Substitutions in a nanobody directed at a crAss001_48 related protein

The target was the crAss001_48 related protein from Loigolactobacillus, or possibly one domain of it.

Target sequence: MKTNEQALHDLLIERSELWEKINRGNGAVDVLPEPQCHLLEMQLNHMRSYLHTLDLRIEDLNQHVSSDMSDARV

Starting nanobody, numbered sequentially: QVQLQESGGGLVQAGGSLRLSCAASGSTFNINVMGWYRQAPGKLRELVAAIFNTGNIVYADSVKGRFTISRDNAKNTVYLQMNSLKAEDTAVYYCNALVRVGGGLQDYWGQGTQVTVSS

In silico complex, binder last:
């Protein structure tokens, strides 16, 4: 079981990796022929939704990790 | 919107130190996290360190114990103190901010600053 602090760390790394894949994919769409450019656009839309969910989880844990960190400060 | 300006990069000997700065300007009230990413030639951009508006801090495993991220709230500036530098730390370092916009977070990036570690 991960602590909330460990989960926040892992989610930010996962987000950054996903963001980089989206960025590379955006470039590839411009140079791929049909049908691959259209299919990649569909794939990228799913990945953007995933990124959005990661952002929601990061924000929630950021609040909860702050609460957990209060014990470490004492 | 948010503008990010990096400074402090350069050439340094292995084992040396550098301090990077990233000043945020514009609509900075909604910045949730600021941090540093780096990209070496032929590699993907990777997280180095980030500091959240709550004070939470994360580091990449490869830099723990050597790098320290900090924030000056009065200046809307984050710093990356890089000690015990190694050749593998050579990269362009980018400042990033994640800003709350509507229902999600929006990325803002600086233009990057080169750090080169020589032996």
């Amino acid at each position: 079981m991960k602590t909330n602090e460990q989960a926040l760390h892992d989610l930010l790394i996962e987000r950054s990796e996903l963001w980089e894949k989206i960025n590379r994919g955006n470039g590839a769409v411009d140079v791929l022929p049909e049908p691959q450019c259209h299919l990649l656009e569909m794939q990228l839309n799913h990945m953007r939704s995933y990124l959005h969910t990661l952002d929601l989880r990061i924000e929630d844990l950021n609040q909860h990790v702050s609460s957990d960190m209060s014990d470490a400060r004492v | 919107q948010v503008q990010l300006q990096e400074s402090g990069g350069g050439l340094v000997q292995a084992g040396g130190s550098l301090r990077l700065s990233c000043a945020a300007s514009g609509s900075t009230f909604n910045i949730n996290v600021m941090g540093w990413y780096r990209q070496a030639p032929g590699k993907l951009r990777e997280l180095v360190a980030a500091i959240f508006n709550t004070g939470n801090i994360v580091y990449a495993d490869s830099v723990k114990g050597r790098f320290t991220i900090s924030r000056d709230n009065a200046k809307n500036t984050v710093y990356l103190q890089m000690n015990s530098l190694k050749a593998e730390d050579t990269a362009v370092y980018y400042c990033n901010a994640l800003v709350r916009v509507g229902g999600g977070l929006q990325d803002y990036w600086g233009q990057g600053t080169q750090v080169t570690v020589s032996s």

All structures and binding changes described here were computed, and none was measured.

1. The F52Y/Y59F/R100L/G104K mutant was predicted to perform worse than the starting design, which remained the current lead. In CDR2, Phe52 had packed against target Leu8, Leu12, Ile58 and Asn62. Tyr52 added a hydrogen bond to the Leu8 backbone but lost Leu12, and binder Asn56 stopped hydrogen bonding to Asn62. In CDR3, Leu100 could not replace the salt bridge from Arg100 to target Glu59, while Lys104 gained packing on target His52. Phe59 kept its backbone bond to target His9. The losses presumably outweighed the gains.

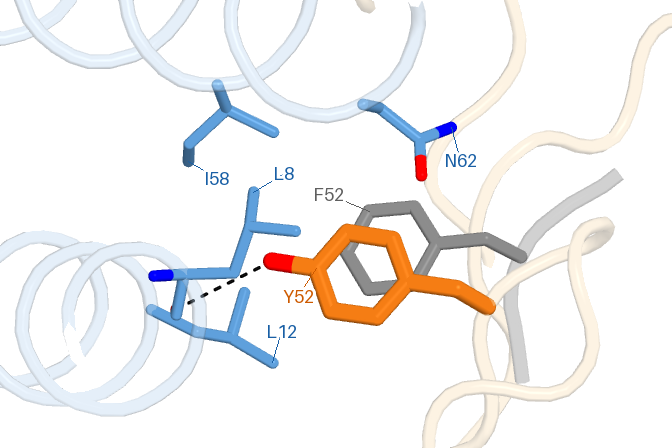
F52Y beside target Leu8, Leu12, Ile58 and Asn62, with the old side chain in gray, the new one in orange and target residues in blue. Each close-up shows one of several predicted models, with close polar atoms joined by dashes; some don't hold up in repeat predictions, and the text doesn't count them.

2. The modelled grip of T54R/Y59T/L105E/D107E on the target loosened, and the mutant was dropped. Arg54 in CDR2 lay against target Asn62 and Gln63 without the hydrogen bond that Thr54 had made to Asn62, and Thr59 lost the backbone bond to target His9. In CDR3, Glu107 preserved the salt bridge to target Arg15. Glu105 gained a backbone bond to Arg15 but put a negative charge near target Glu59, where leucine had packed, so repulsion may have contributed.

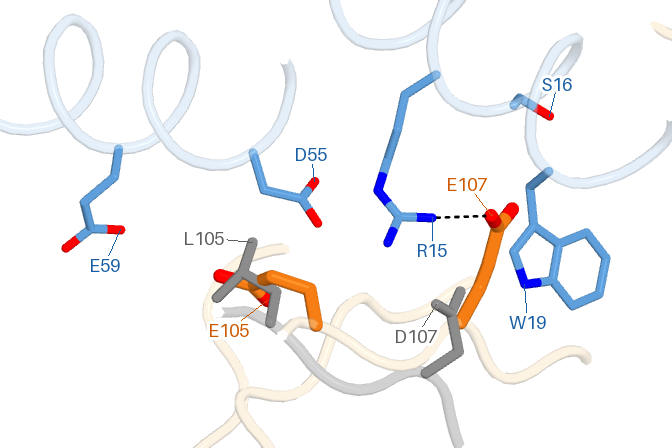
L105E and D107E with target Arg15, Ser16, Trp19, Asp55 and Glu59.

3. T54D/R100K showed greatly reduced predicted binding and was not retained. The mutant could not be placed reliably on the target, so its contacts were unknown. Lys100 conserved the charge that had paired with target Glu59. Asp54 was the more drastic change, putting a carboxylate where a neutral threonine had both packed on and hydrogen bonded to target Asn62.

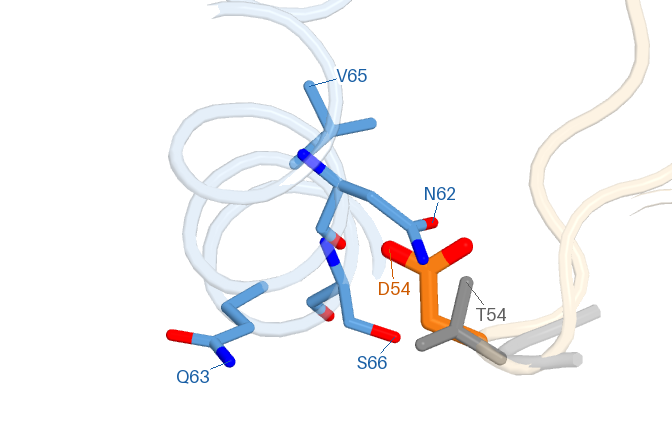
T54D, laid onto the earlier design's pose, with target Asn62, Gln63, Val65 and Ser66.

4. Relative to the current lead, N56T/R100K was expected to bind about the same, and the lead was unchanged. Thr56 in CDR2 traded the asparagine's contacts with target Leu8, Asn62 and Val65 for packing on target Glu5. Lys100 only grazed target Glu59, while binder Leu105 gained a backbone bond to target Asp55. Neither the Asn56 hydrogen bonds nor the salt bridge appeared indispensable. Because R100K was tolerated here, T54D was the likelier cause of the loss in mutant 3.

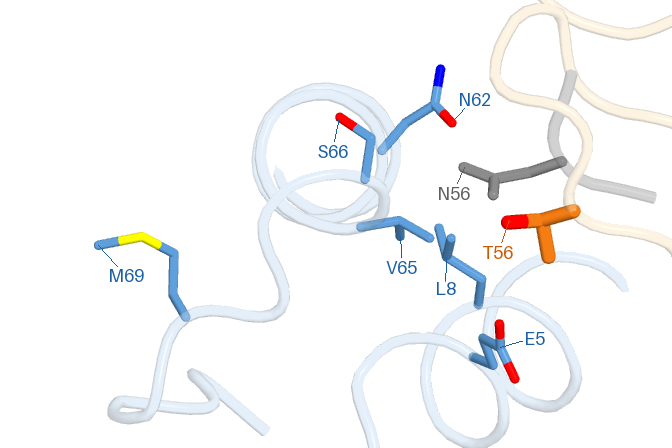
N56T with target Glu5, Leu8, Asn62, Val65, Ser66 and Met69.

5. The F52L/L98S change was predicted to hurt binding severely and was discarded. Leu52 reached only target Asn62, giving up the hydrophobic patch of Leu8, Leu12 and Ile58 that the phenyl ring had covered. The short Ser98 in CDR3 scarcely met target Arg15, on which leucine had rested, and binder Leu105 came away from target Glu59. Both substitutions removed nonpolar bulk, which plausibly left the interface underpacked.

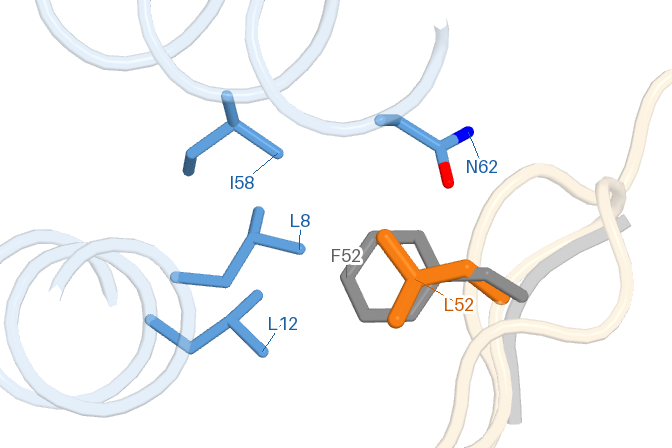
F52L with target Leu8, Leu12, Ile58 and Asn62.

6. In the model, Y59F/D107N performed on a par with the current lead and did not replace it. Asn107 still packed on target Trp19 but, being neutral, lost the salt bridge to target Arg15. Phe59 lost the backbone bond to target His9. New backbone bonds from binder Leu105 to target Arg15 and Asp55 may have compensated.

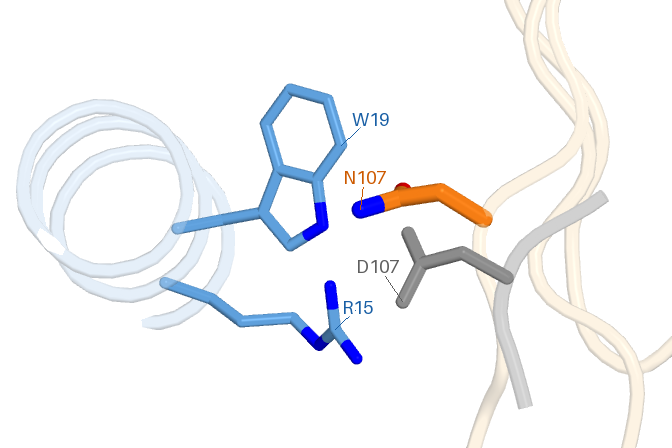
D107N with target Arg15 and Trp19.

7. The predicted grip of Y59A/G104S tightened, and this mutant became the current lead. Glycine at CDR3 position 104 had hardly reached target His52, whereas the small, polar serine hydrogen bonded to it. Ala59 gave up the backbone bond to target His9, but neighbouring Val58 gained packing on target Leu8. Binder Leu105 again formed backbone bonds to target Arg15 and Asp55. Better seating of both loops was a possible explanation, although neither substitution was tested alone.

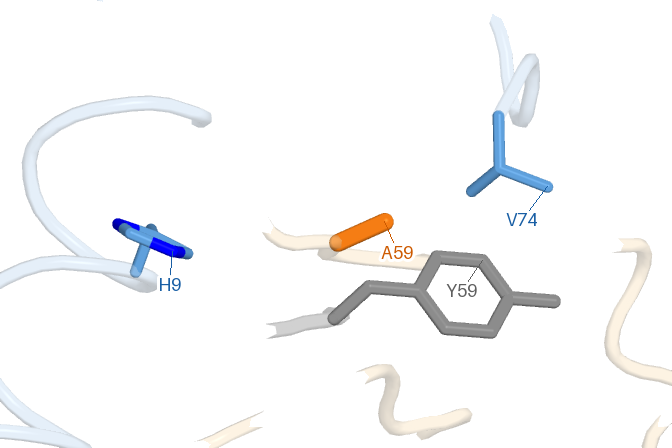
Y59A with target His9 and Val74.

8. F52I/I57W showed much weaker computed binding and was set aside. Ile52 retained target Leu8 and Asn62 but lost Leu12 and Ile58, and Trp57 in CDR2 found no stable partner. The nanobody shifted on the target, gaining a few contacts elsewhere, while binder Thr54 left Asn62 and binder Asn56 lost its bond to that residue's backbone. As in mutant 5, an aliphatic side chain seemed a poor substitute for the flat ring, though the bulky tryptophan may also have played a part.

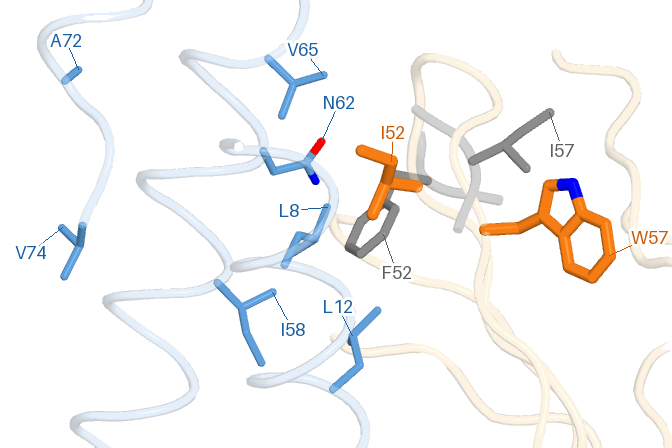
F52I and I57W with target Leu8, Leu12, Ile58, Asn62, Val65, Ala72 and Val74.

9. Compared with the current lead, I57V/L105I was predicted to bind similarly and was not adopted. Val57, like isoleucine, only brushed target Glu5. Ile105 kept its packing on target Asp55 but lost Glu59 and both backbone bonds, and CDR3 no longer hydrogen bonded to target His52. Binder Asn32 in CDR1 gained a hydrogen bond to Glu59. The contacts did not fully explain why these losses cost so little.

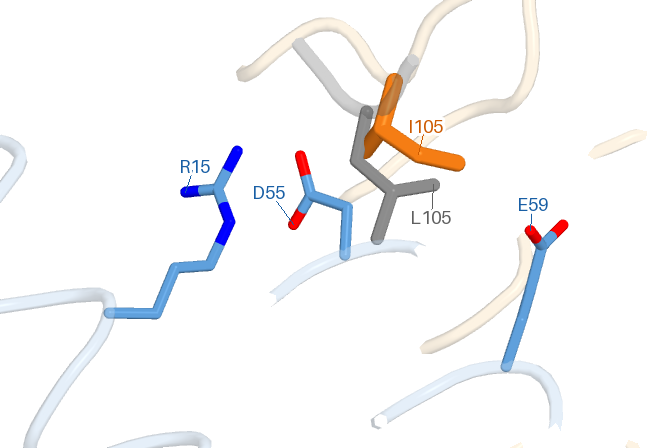
L105I with target Arg15, Asp55 and Glu59.

10. The T54V/I57N/G103R/S104Q change was computed to hurt binding badly, and the current lead stood. No dependable binding mode emerged. Valine resembles threonine in shape but lacks the hydroxyl suited to bonding with target Asn62, and Asn57 made a marginal position polar. Arg103 and Gln104 put long side chains where two small residues had hydrogen bonded to target His52. The loss could not be assigned to any one substitution.

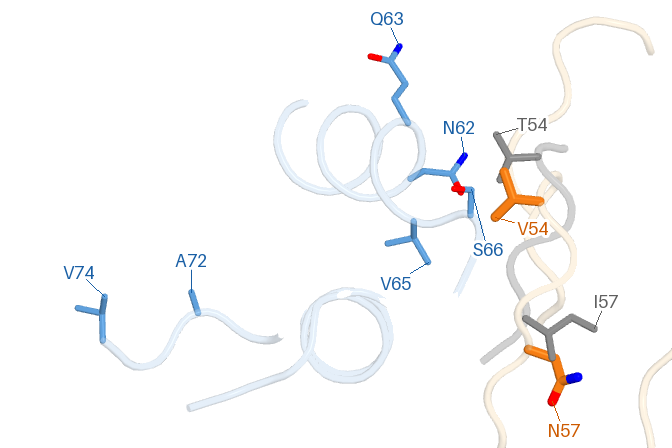
T54V and I57N with target Asn62, Gln63, Val65, Ser66, Ala72 and Val74.

11. N32V/R100K was predicted to perform better than the current lead and took its place. Lys100 kept the salt bridge to target Glu59 and also packed against it, as its flexible aliphatic stem allows. Val32, like the asparagine before it, made only glancing contact with target Glu59 and Asn62. The added packing may have helped, but R100K had brought no gain in mutant 4, so the contacts were at best a partial explanation.

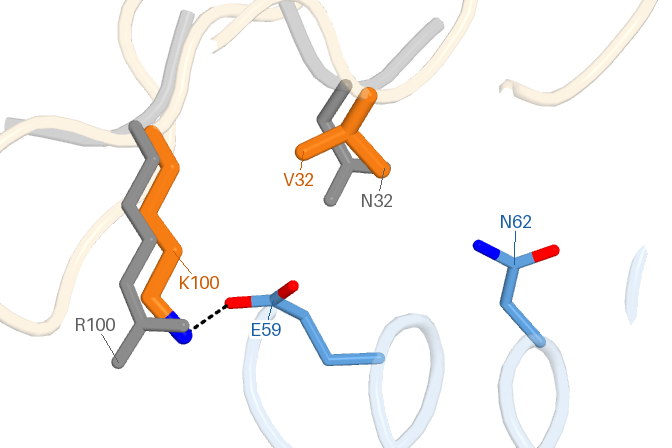
R100K and N32V with target Glu59 and Asn62.

12. The modelled grip of K100R/S104G neither tightened nor loosened appreciably, so Lys100 and Ser104 were kept. Arg100 held the salt bridge to target Glu59 without the extra packing, and Gly104 lost the hydrogen bond to target His52. That both reversions were tolerated suggested that N32V and Y59A had mattered more than their sparse contacts implied, perhaps through loop conformation.

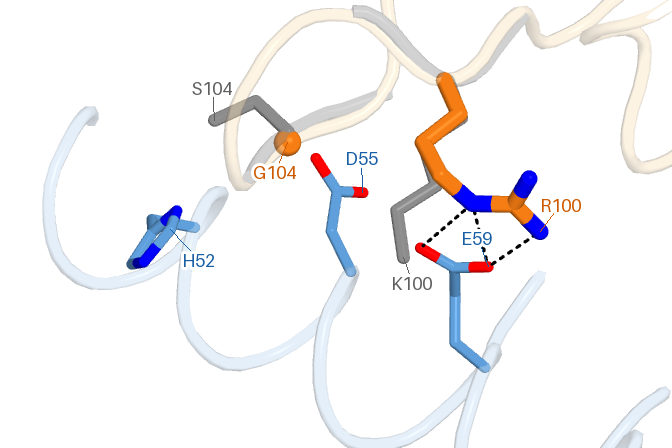
K100R and S104G with target His52, Asp55 and Glu59.

13. N53D/I57Y/L98K/G103D showed essentially unchanged predicted binding and was not carried forward. Asp53 in CDR2 preserved the hydrogen bond to target Asn62, and Tyr57 remained peripheral. Lys98 packed on target Leu12 and Arg15, at the price of placing two positive charges close together. Asp103 added packing on target His52 and Leu56, while binder Tyr37, Lys100 and Asp107 each lost a contact. Gains and losses apparently balanced.

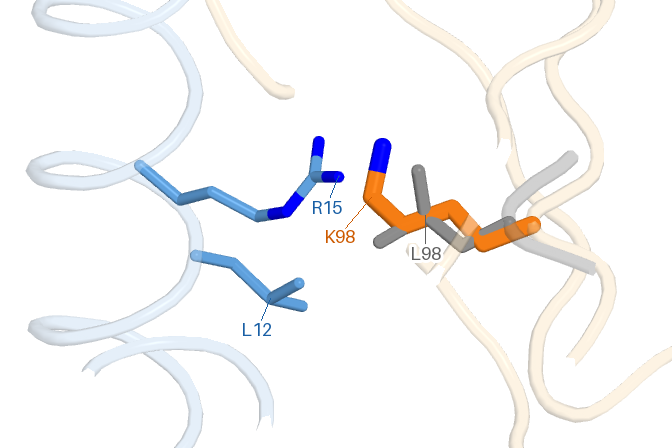
L98K with target Leu12 and Arg15.

14. Relative to the current lead, M34V/N56V/V58T/G103T was expected to bind better, and it became the new lead. Val56 exchanged packing on target Leu8 and hydrogen bonds to target Asn62 for packing on target Glu5 and the nonpolar Val65. Thr58 also left Leu8 but kept its packing on Glu5 and His9, adding a hydrogen bond to His9 that a valine side chain cannot make. Thr103 took over the bond to target His52 from Ser104, and binder Phe52 lost target Ile58. Position 34 in CDR1 had no lasting target contact before or after. The threonine hydroxyls were plausible contributors, but their effects were not isolated.

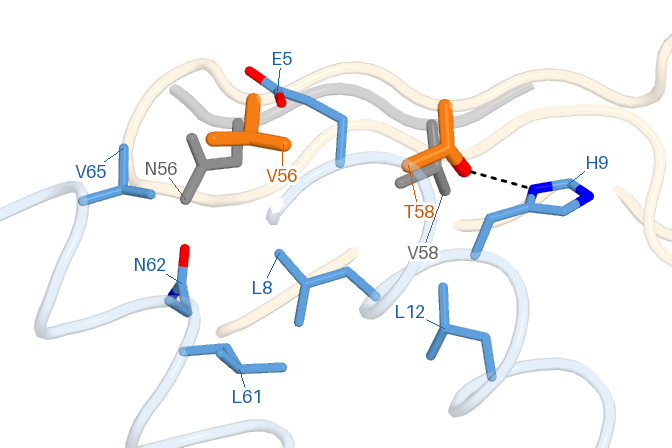
N56V and V58T with target Glu5, Leu8, His9, Leu12, Leu61, Asn62 and Val65.

15. The F52Y/L98I/K100I/L105F change was predicted to hurt binding greatly and was rejected. Tyr52 gained target Ile58 but, as in mutant 1, lost Leu12, which binder Val33 also left. Ile98 still packed on target Arg15, whereas Ile100 lost the salt bridge and packing with target Glu59. Phe105 kept only target Asp55, without the leucine's backbone bonds, and Thr103 released target His52. Much of the CDR3 interface was thus lost at once, which probably contributed.

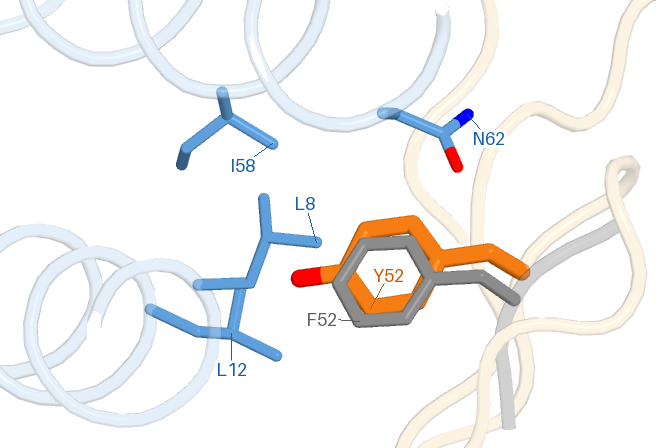
F52Y with target Leu8, Leu12, Ile58 and Asn62.

16. L98I/L105V was computed to perform worse than the current lead, which was retained. Ile98 packed on target Arg15 and Asp55. The shorter Val105 touched target Asp55, Leu56 and Glu59 but lost Ile58 and both backbone bonds. Binder Val32 and Leu44 gained packing, while Val33 left target Leu12, framework Leu47 left target His9, and framework Arg45 lost its salt bridge to target Glu20. Two β-branched residues together may have altered how CDR3 sat.

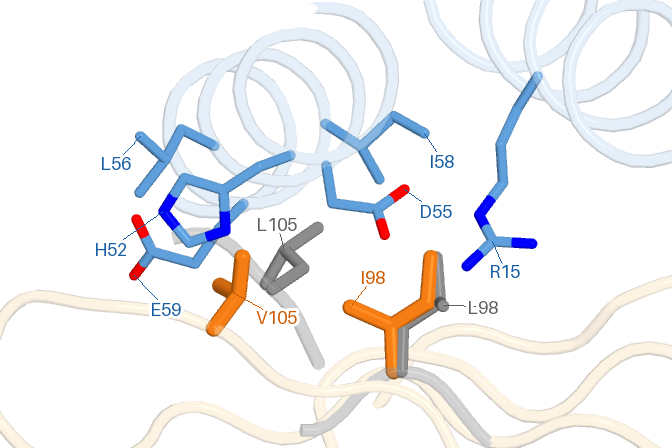
L105V and L98I with target Arg15, His52, Asp55, Leu56, Ile58 and Glu59, the old binder being laid onto the new pose.

Mutant 14 was the best design overall. It carried N32V/M34V/N56V/V58T/Y59A/R100K/G103T/G104S, had a confidently modelled interface and was predicted to bind far better than the starting nanobody.

Final sequence: QVQLQESGGGLVQAGGSLRLSCAASGSTFNIVVVGWYRQAPGKLRELVAAIFNTGVITAADSVKGRFTISRDNAKNTVYLQMNSLKAEDTAVYYCNALVKVGTSLQDYWGQGTQVTVSS

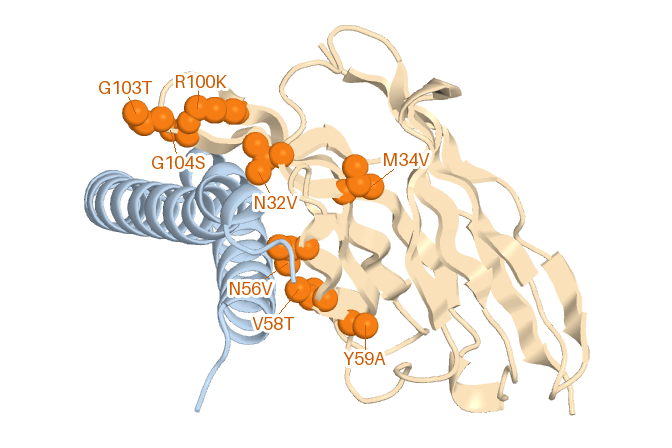
The whole final complex, with the target in pale blue, the binder in pale orange and the side chains that differ from the start as orange spheres.

The predictions favored a CDR2 with phenylalanine at 52, covering target Leu8 and Leu12, and threonine at 54, hydrogen bonded to target Asn62 alongside Asn53. Every mutant that replaced either Phe52 or Thr54 fared worse, although each carried other substitutions too. Compact residues suited the rest of this loop: valine at 56 against target Val65, threonine at 58 bonded to target His9, and alanine at 59.

In CDR3, the predictions favored leucine at 98 against target Arg15, lysine or arginine at 100 facing target Glu59, and a small hydroxyl residue at 103 or 104 near target His52. Leucine at 105 fitted against target Asp55, Ile58 and Glu59, and isoleucine was tolerated there. Asp107 paired with target Arg15 and packed on Trp19, though its charge seemed dispensable. Framework Tyr37, Arg45, Leu47 and Trp109, which were never varied, completed the interface along the target helix from His9 to Glu20. The changes to avoid, judging from the mutants predicted to bind worse, were loss of the plain phenyl ring at 52 or the threonine at 54, serine or isoleucine at 98, a nonpolar residue at 100, and an acidic, aromatic or shortened side chain at 105.